The target is Protein L from Pseudomonadota, possibly a single domain of it: MAYYNDGKYLKQQTGAEFDVLHKPGQVAPHSGIYRCEVCSGSAVSTKGNPLPPQDHHEHRAYDNKPILWRLVVKAHYN

The starting antibody Fv, with heavy and light chains each numbered sequentially: VH: EVQLEESGPELVRPGTSVKISCKASGYTSKNTYIGWVKQRPGHGFEWIGDIALELVYATNNEKFRGKAILTADTSSSTAYMQLSSLTSEDSAVYFCAREELLEDSTIYWGQGTSVTVSS VL: DIVLTQAAFSNPVTLGASASISCRSSKSLTYSSGSSQLYWYLQKPGQSPQLLIYQASKLASGAPDRFSGSGSGTDFTLRISRVEAEDVGVYYCAQDDWYPYTFGGGTKLEIK

Modelled complex:
Amino acid sequence: MAYYNDGKYLKQQTGAEFDVLHKPGQVAPHSGIYRCEVCSGSAVSTKGNPLPPQDHHEHRAYDNKPILWRLVVKAHYN
Amino acid sequence: EVQLEESGPELVRPGTSVKISCKASGYTSKNTYIGWVKQRPGHGFEWIGDIALELVYATNNEKFRGKAILTADTSSSTAYMQLSSLTSEDSAVYFCAREELLEDSTIYWGQGTSVTVSS
Amino acid sequence: DIVLTQAAFSNPVTLGASASISCRSSKSLTYSSGSSQLYWYLQKPGQSPQLLIYQASKLASGAPDRFSGSGSGTDFTLRISRVEAEDVGVYYCAQDDWYPYTFGGGTKLEIK
């Protein structure tokens, strides 16, 4: 989970980019905060760079399911 | 039961392009991925890339960037792979494979599409 | 790229005997939990690959329970406890731990 203090600095938005489950190591299509779908941990990734790979963390409590990344906060530039 | 249906064999000339299809049957979701794999005799299997079927989000093996383009038609649950600038090195059997993320590893393979590049 | 190395042929085996097929990885595929992102496939003559084992040791749905997987680190083994004639084909290991995903060269099971 990503933490925040004041929601007025966040704009709610819909879009298909928030629905993609990314495999570990896939190139991030958007800069932002990504959330692991299995354990809810967060990571920051920059557009064009790989998302954290499979060795980033483990899911012992979840039958060792692989990491999957979902964009939850998209960084805005222009 | 058949989970994936690939298009039929292709005999094509060097320098041309070919587009092969992989239709997913049954229920699909935003978690459905279609992967593409090349098999040549004596060269084993090479992973080409994959695509999130309903979201049309593709990832390519860098080795195939510029050679293979992955697309999908969400209304027909069909993934496509276009191979360009064909050479004899592209003659192979091309498999698609279906994976459902967040489920126990259940991977289904299509029957394969033979592509033959000859003059 | 992670290289998976397999011998091209198994030692010939009689029907009903056990067989073992090895896969060696250029990089450790095992996490501290003991799990590994390693798969075993069987490709029978003229057919597409069939998943047998995932996470190095878990039996895939629909795979016969005479197949089992073991190993850790860089060394992995597929075992067939009672080889049947229908087990003839080429066995591949594969990994999806790192892009690009890669396959072993395949090991042909031979029955004498």
């Amino acid at each position: 989970m990503a933490y925040y203090n004041d929601g007025k600095y966040l704009k709610q938005q819909t879009g298909a980019e928030f629905d993609v489950l990314h495999k570990p190591g896939q190139v991030a299509p958007h800069s932002g905060i990504y959330r692991c779908e299995v354990c809810s941990g967060s990571a920051v990734s920059t557009k064009g760079n790989p998302l954290p790979p499979q060795d980033h963390h483990e899911h012992r409590a979840y039958d060792n399911k692989p990491i999957l990344w979902r964009l939850v906060v998209k960084a805005h530039y222009n | 039961e058949v989970q994936l249906e690939e298009s039929g064999p292709e005999l094509v000339r060097p320098g041309t392009s070919v587009k092969i299809s992989c239709k997913a049957s049954g229920y699909t979701s935003k978690n459905t991925y279609i992967g593409w794999v090349k098999q040549r005799p004596g060269h084993g299997f090479e992973w080409i890339g994959d695509i999130a079927l309903e979201l049309v989000y593709a990832t390519n093996n860098e080795k195939f960037r510029g050679k293979a383009i992955l697309t999908a038609d969400t209304s027909s649950s069909t993934a496509y792979m276009q191979l360009s600038s064909l050479t004899s090195e592209d003659s192979a059997v091309y498999f698609c494979a279906r994976e459902e993320l967040l489920e126990d590893s259940t991977i289904y393979w299509g029957q394969g599409t033979s592509v033959t590049v000859s003059s | 790229d992670i290289v998976l190395t397999q011998a091209a042929f198994s030692n010939p085996v009689t029907l009903g005997a056990s067989a073992s097929i090895s896969c060696r990885s250029s990089k450790s595929l095992t996490y501290s939990s003991g799990s590994s992102q390693l798969y075993w496939y069987l490709q029978k003559p003229g057919q597409s690959p069939q998943l047998l084992i995932y996470q190095a040791s878990k039996l895939a749905s629909g795979a016969p329970d005479r197949f089992s997987g073991s190993g850790s680190g860089t060394d992995f083994t597929l075992r067939i406890s009672r080889v049947e004639a229908e087990d003839v084909g080429v066995y591949y290991c594969a990994q999806d731990d790192w892009y690009p995903y890669t396959f072993g060269g395949g090991t042909k099971l031979e029955i004498k």

All structures and outcomes here are model predictions, and none has been checked by experiment.

## Step 1: heavy 102, light 97 and 98

Heavy L102R + light D97A + light W98Y makes for a worse predicted binder than the starting design, which remains the template. In CDR-H3, heavy Leu102 rests against target Leu21, Glu37 and Leu68. In CDR-L3, light Trp98 covers target Pro53, while light Asp97 only grazes target Gln54. The variant cannot be placed reliably. Putting a charge against two leucines is a plausible cost, but the replacements cannot be judged separately.

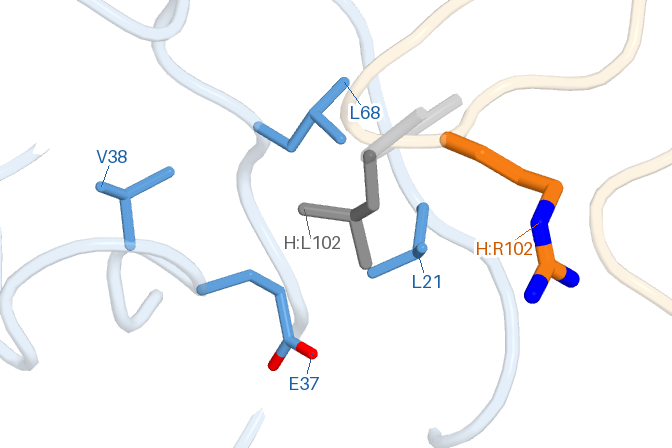
Heavy L102R near target Leu21, Glu37, Val38 and Leu68, with the old side chain gray, the new one orange and target residues blue. Throughout, dashed lines are the polar contacts of just the one model drawn; only those that persist from model to model count as bonds in the text.

## Step 2: light 97

Against the template, light D97L likely ties on binding and is not kept. Leucine makes fuller contact with target Gln54 than aspartate does, and light Tyr31 and Ser35 gain hydrogen bonds to target Gln54 and Glu58. These additions bring no net benefit, which suggests a tolerant position.

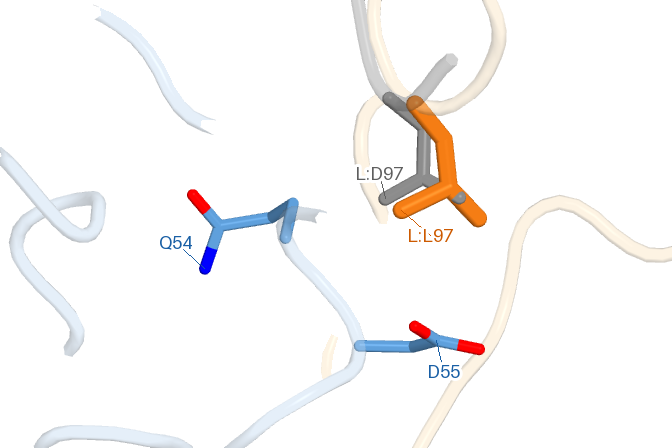
Light D97L with target Gln54 and Asp55.

## Step 3: heavy 104

The binder bearing heavy D104K is predicted to stick about as well as the template, which stays. Asp104 in CDR-H3 lies near the like charge of target Asp63. Lysine removes that pairing and touches target Pro66, but ends up near target Lys23. The charge reversal probably trades one repulsion for another.

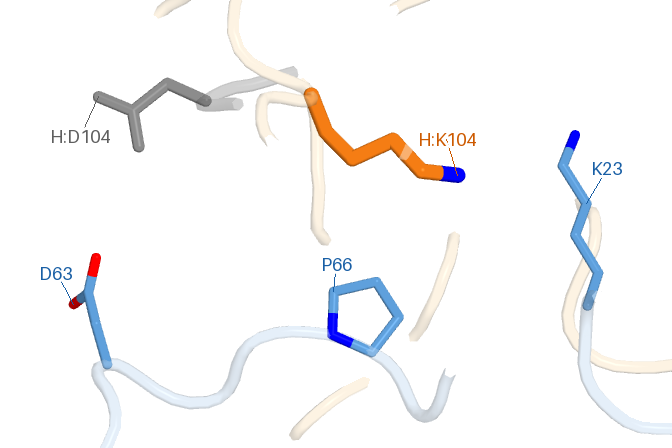
Heavy D104K with target Lys23, Asp63 and Pro66.

## Step 4: light 36

In the light S36A variant, predicted recognition of the target improves, and this becomes the template. Neither serine nor alanine at this CDR-L1 position makes lasting contact with the target. Elsewhere, light Trp98 gains contact with target Gly25 and Pro50. Losing the hydroxyl may shift how the light-chain loops settle, though that is an inference.

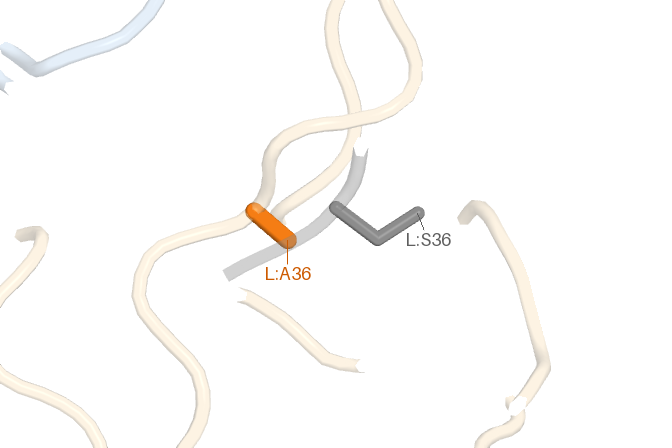
Light S36A, with no target residue close enough to be drawn.

## Step 5: light 33

Light S33Y makes for a worse binder in the model and is dropped. Ser33 in CDR-L1 sits against target Glu58, and tyrosine extends that contact to target Asp55 and His57. Meanwhile, light Trp98 loses target Pro50. The bulky ring may gain polar surface at the expense of a better fit elsewhere.

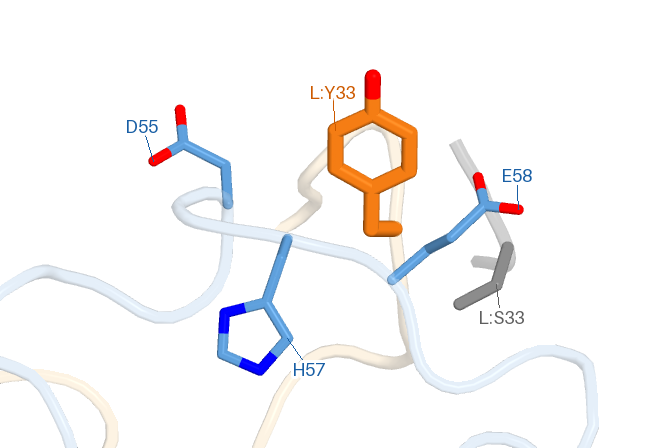
Light S33Y with target Asp55, His57 and Glu58, the old binder overlaid on the new pose.

## Step 6: heavy 99

Against the template, heavy E99Q likely loses on binding and is set aside. Glu99 in CDR-H3 forms a salt bridge with target Lys23. Glutamine is nearly the same size and still hydrogen-bonds to the lysine, so the negative charge itself appears to matter.

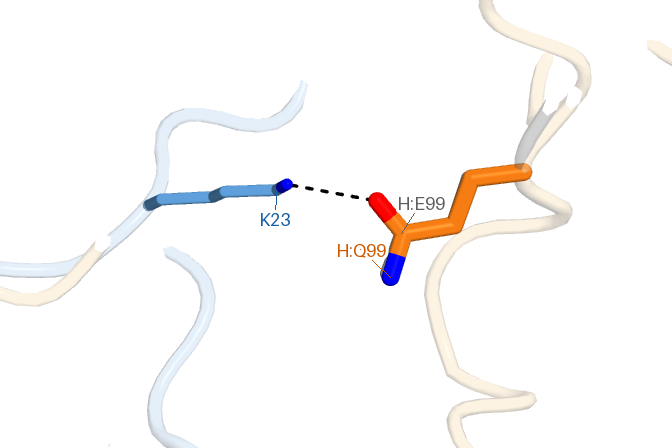
Heavy E99Q with target Lys23.

## Step 7: heavy 57, light 31 and 99

The binder bearing heavy Y57D + light Y31W + light Y99I is expected to stick far worse than the template, which stays. Heavy Tyr57 in CDR-H2 lies against target Ala16, Glu17 and Val20. Light Tyr31 in CDR-L1 meets target Gln54 and Asp55, and light Tyr99 in CDR-L3 meets target Gln26. No dependable pose emerges for the variant. Aspartate could be unwelcome near target Glu17, but any of the replacements could be responsible.

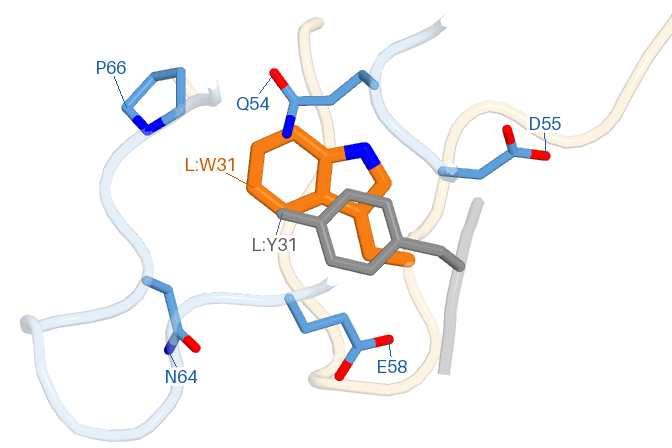
Light Y31W with target Gln54, Asp55, Glu58, Asn64 and Pro66.

## Step 8: light 99

In the light Y99V variant, predicted recognition is poorer than in the template, so it is discarded. Tyrosine rests on target Gln26, whereas with valine the model finds no convincing placement. Valine, like the isoleucine in step 7, branches right next to the backbone, which may suit this part of CDR-L3 badly.

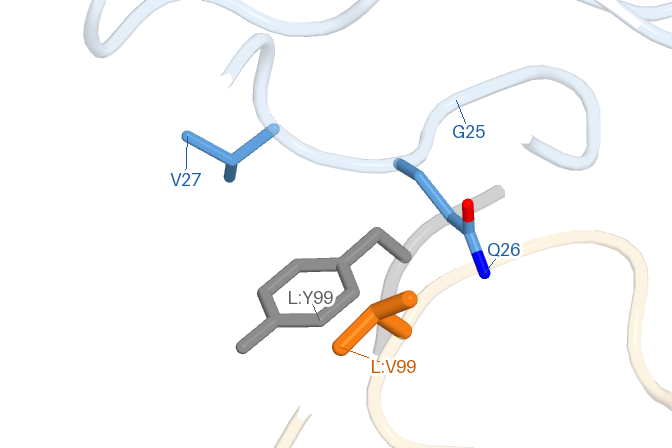
Light Y99V with target Gly25, Gln26 and Val27.

## Step 9: light 32

Light S32T leaves predicted binding about unchanged, and the template stays. Ser32 in CDR-L1 hydrogen-bonds to target Glu58. Threonine loses that bond and only brushes target Arg60. The bond seems dispensable, perhaps because water can replace it.

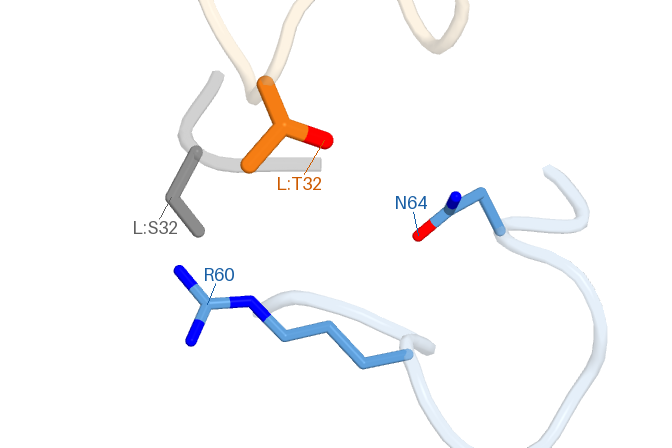
Light S32T with target Arg60 and Asn64, the old binder overlaid on the new pose.

## Step 10: heavy 101

Against the template, heavy L101G likely loses on binding by a wide margin and is dropped. Leu101 in CDR-H3 nestles against target Leu21 and Leu68, and with glycine the binder's position becomes uncertain. Removing the side chain presumably gives up a central hydrophobic contact and also loosens the loop.

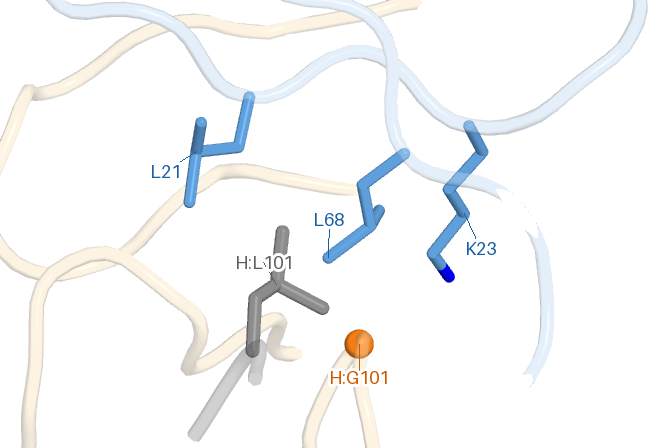
Heavy L101G with target Leu21, Lys23 and Leu68.

## Step 11: heavy 57, light 31 and 99

The binder bearing heavy Y57F + light Y31F + light Y99P is predicted to stick better than the template and takes its place. Heavy Phe57 leaves target Ala16, Glu17 and Val20 for Val27 and Pro29. Light Phe31 keeps target Gln54 but trades Asp55 for Lys65 and Pro66. Light Pro99 sits on target Gly25 instead of Gln26.

The rearrangement spreads further. Heavy Asn31 gains a hydrogen bond to the backbone of target Leu21, while heavy Leu55 loses target Asp19 and light Gln55 loses its bond to the backbone of target Asn64. Proline may stiffen CDR-L3 usefully, but this step cannot credit any single replacement.

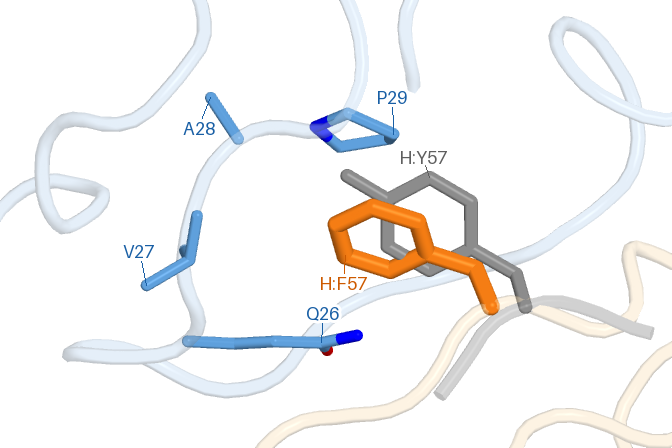
Heavy Y57F with target Gln26, Val27, Ala28 and Pro29, the old binder overlaid on the new pose.

## Step 12: heavy 33 and 101, light 101

In the heavy Y33A + heavy L101W + light Y101F variant, predicted recognition is far poorer, and the template stays. Heavy Tyr33 in CDR-H1 touches target Val20 and Gln26 and hydrogen-bonds to target His22 and the Leu21 backbone. Heavy Leu101 meets target Leu21, Lys23 and Leu68, while light Tyr101 in CDR-L3 just reaches target Lys23.

The variant has no trustworthy pose. Alanine cannot make the tyrosine's side-chain bonds, and tryptophan may crowd the leucine's site, but their effects are not separable from each other or from the light-chain change.

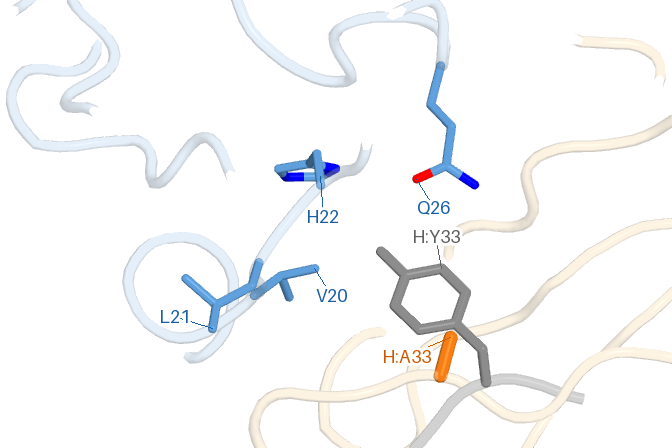
Heavy Y33A with target Val20, Leu21, His22 and Gln26.

## Step 13: light 99

Light P99T makes for a far worse predicted binder and is not kept. Threonine retains proline's contact with target Gly25 and even adds a hydrogen bond to its backbone, so the contacts do not explain the loss. Threonine branches like valine and isoleucine, which again suggests that loop shape matters here.

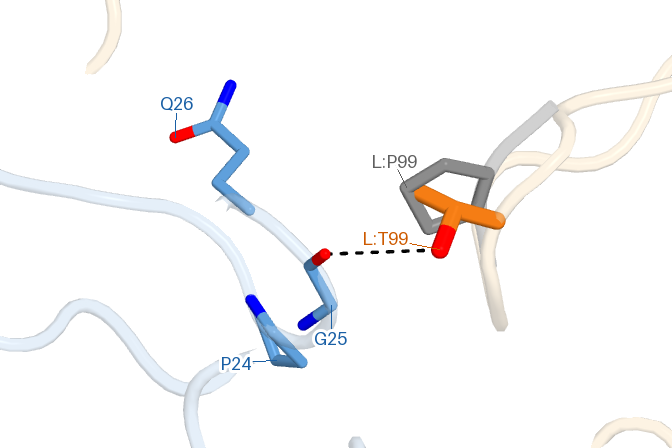
Light P99T with target Pro24, Gly25 and Gln26.

## Step 14: heavy 52

Against the template, heavy A52E likely loses on binding and is discarded. Ala52 in CDR-H2 is only just within reach of target Val20. Glutamate presses against that valine, while heavy Tyr33 loses contact with it. A carboxylate probably pays to shed water beside this nonpolar side chain.

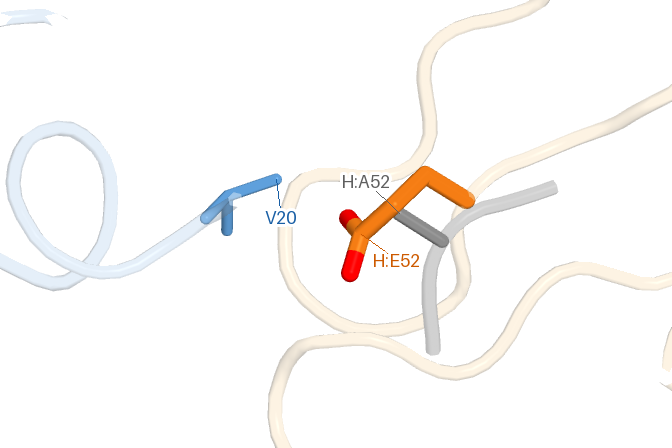
Heavy A52E with target Val20.

## Step 15: light 101

The binder bearing light Y101L is expected to stick worse than the template, which stays. Tyrosine has only slight contact with target Lys23, and leucine holds no target contact. However, light Trp98 also loses target Pro24 and Gly25 while gaining Asp55, and light Phe31 loses target Pro66. The tyrosine may help mainly by positioning its neighbors.

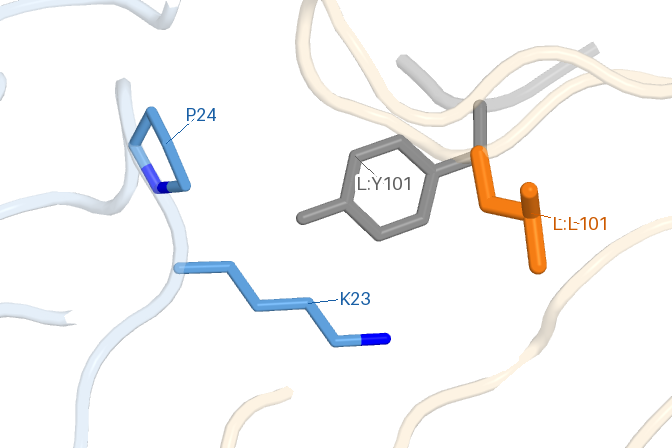
Light Y101L with target Lys23 and Pro24.

## Step 16: heavy 57

In the heavy F57Y variant, predicted recognition is greatly improved, making it the template. The ring moves from target Val27 and Pro29 back to Val20. Heavy Leu55 regains target Asp19, light Phe31 reaches target Asp55, and light Gln55 recovers its bond to the target Asn64 backbone. Heavy Asn31 gives up target Leu21.

No hydrogen bond appears for the restored hydroxyl, so it may act by favoring a different seating of the binder. This reversal also suggests that the gain in step 11 came from one or both light-chain replacements.

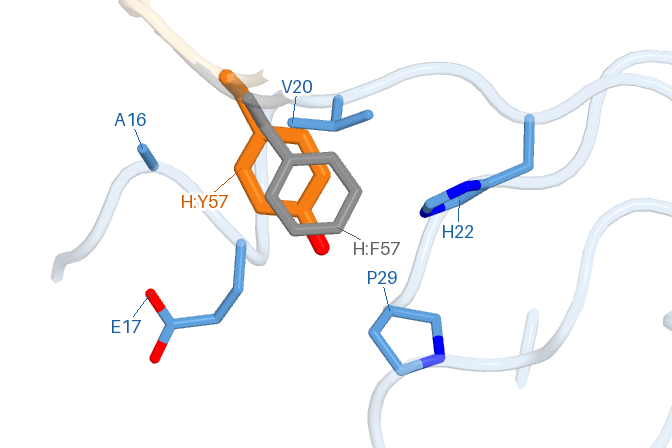
Heavy F57Y with target Ala16, Glu17, Val20, His22 and Pro29, the old binder overlaid on the new pose.

## What the predictions favor

The best design overall is the one from step 16, carrying light Y31F + S36A + Y99P with the original heavy chain. Its modelled interface is confident, and it is predicted to bind far better than the start.

Final sequence: VH: EVQLEESGPELVRPGTSVKISCKASGYTSKNTYIGWVKQRPGHGFEWIGDIALELVYATNNEKFRGKAILTADTSSSTAYMQLSSLTSEDSAVYFCAREELLEDSTIYWGQGTSVTVSS VL: DIVLTQAAFSNPVTLGASASISCRSSKSLTFSSGSAQLYWYLQKPGQSPQLLIYQASKLASGAPDRFSGSGSGTDFTLRISRVEAEDVGVYYCAQDDWPPYTFGGGTKLEIK

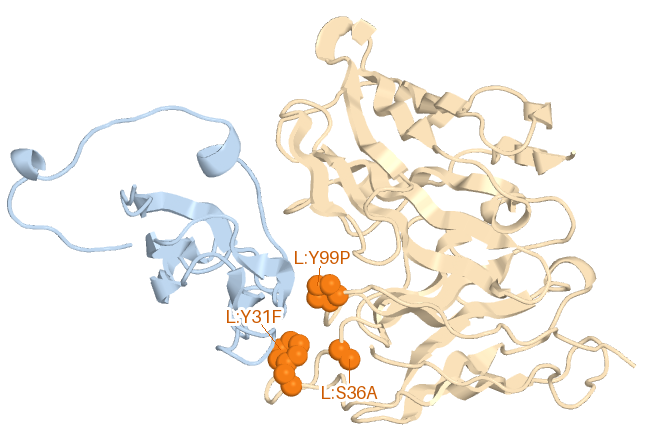
The final complex, with the target pale blue, the binder pale orange and side chains that differ from the start as orange spheres.

On the heavy chain, the predictions favor leucines at 101 and 102 against target Leu21 and Leu68, a negative charge at 99 for target Lys23, and tyrosine at 57 beside target Val20. Single replacements support heavy 57, 99 and 101. The case for heavy Leu102, and for heavy Tyr33 bonding to the target Leu21 backbone, rests on contacts and combined replacements.

On the light chain, they favor an aromatic ring at 31 by target Gln54 and Asp55, alanine at 36, and proline at 99 against target Gly25 and Gln26. Light Trp98 covers target Pro24, Gly25, Pro50 and Pro53, and light Tyr101 now hydrogen-bonds to target Gln26. Heavy Lys30, light Lys58 and light Asp96 form salt bridges with target Asp19, Asp63 and Lys23 respectively, though none is varied here.

Light 32, light 97 and heavy 104 tolerate the replacements tried. The predictions argue against a bulky ring at light 33, glutamate at heavy 52, glycine at heavy 101, leucine at light 101, and side chains that branch next to the backbone at light 99, even when the replacement adds contacts.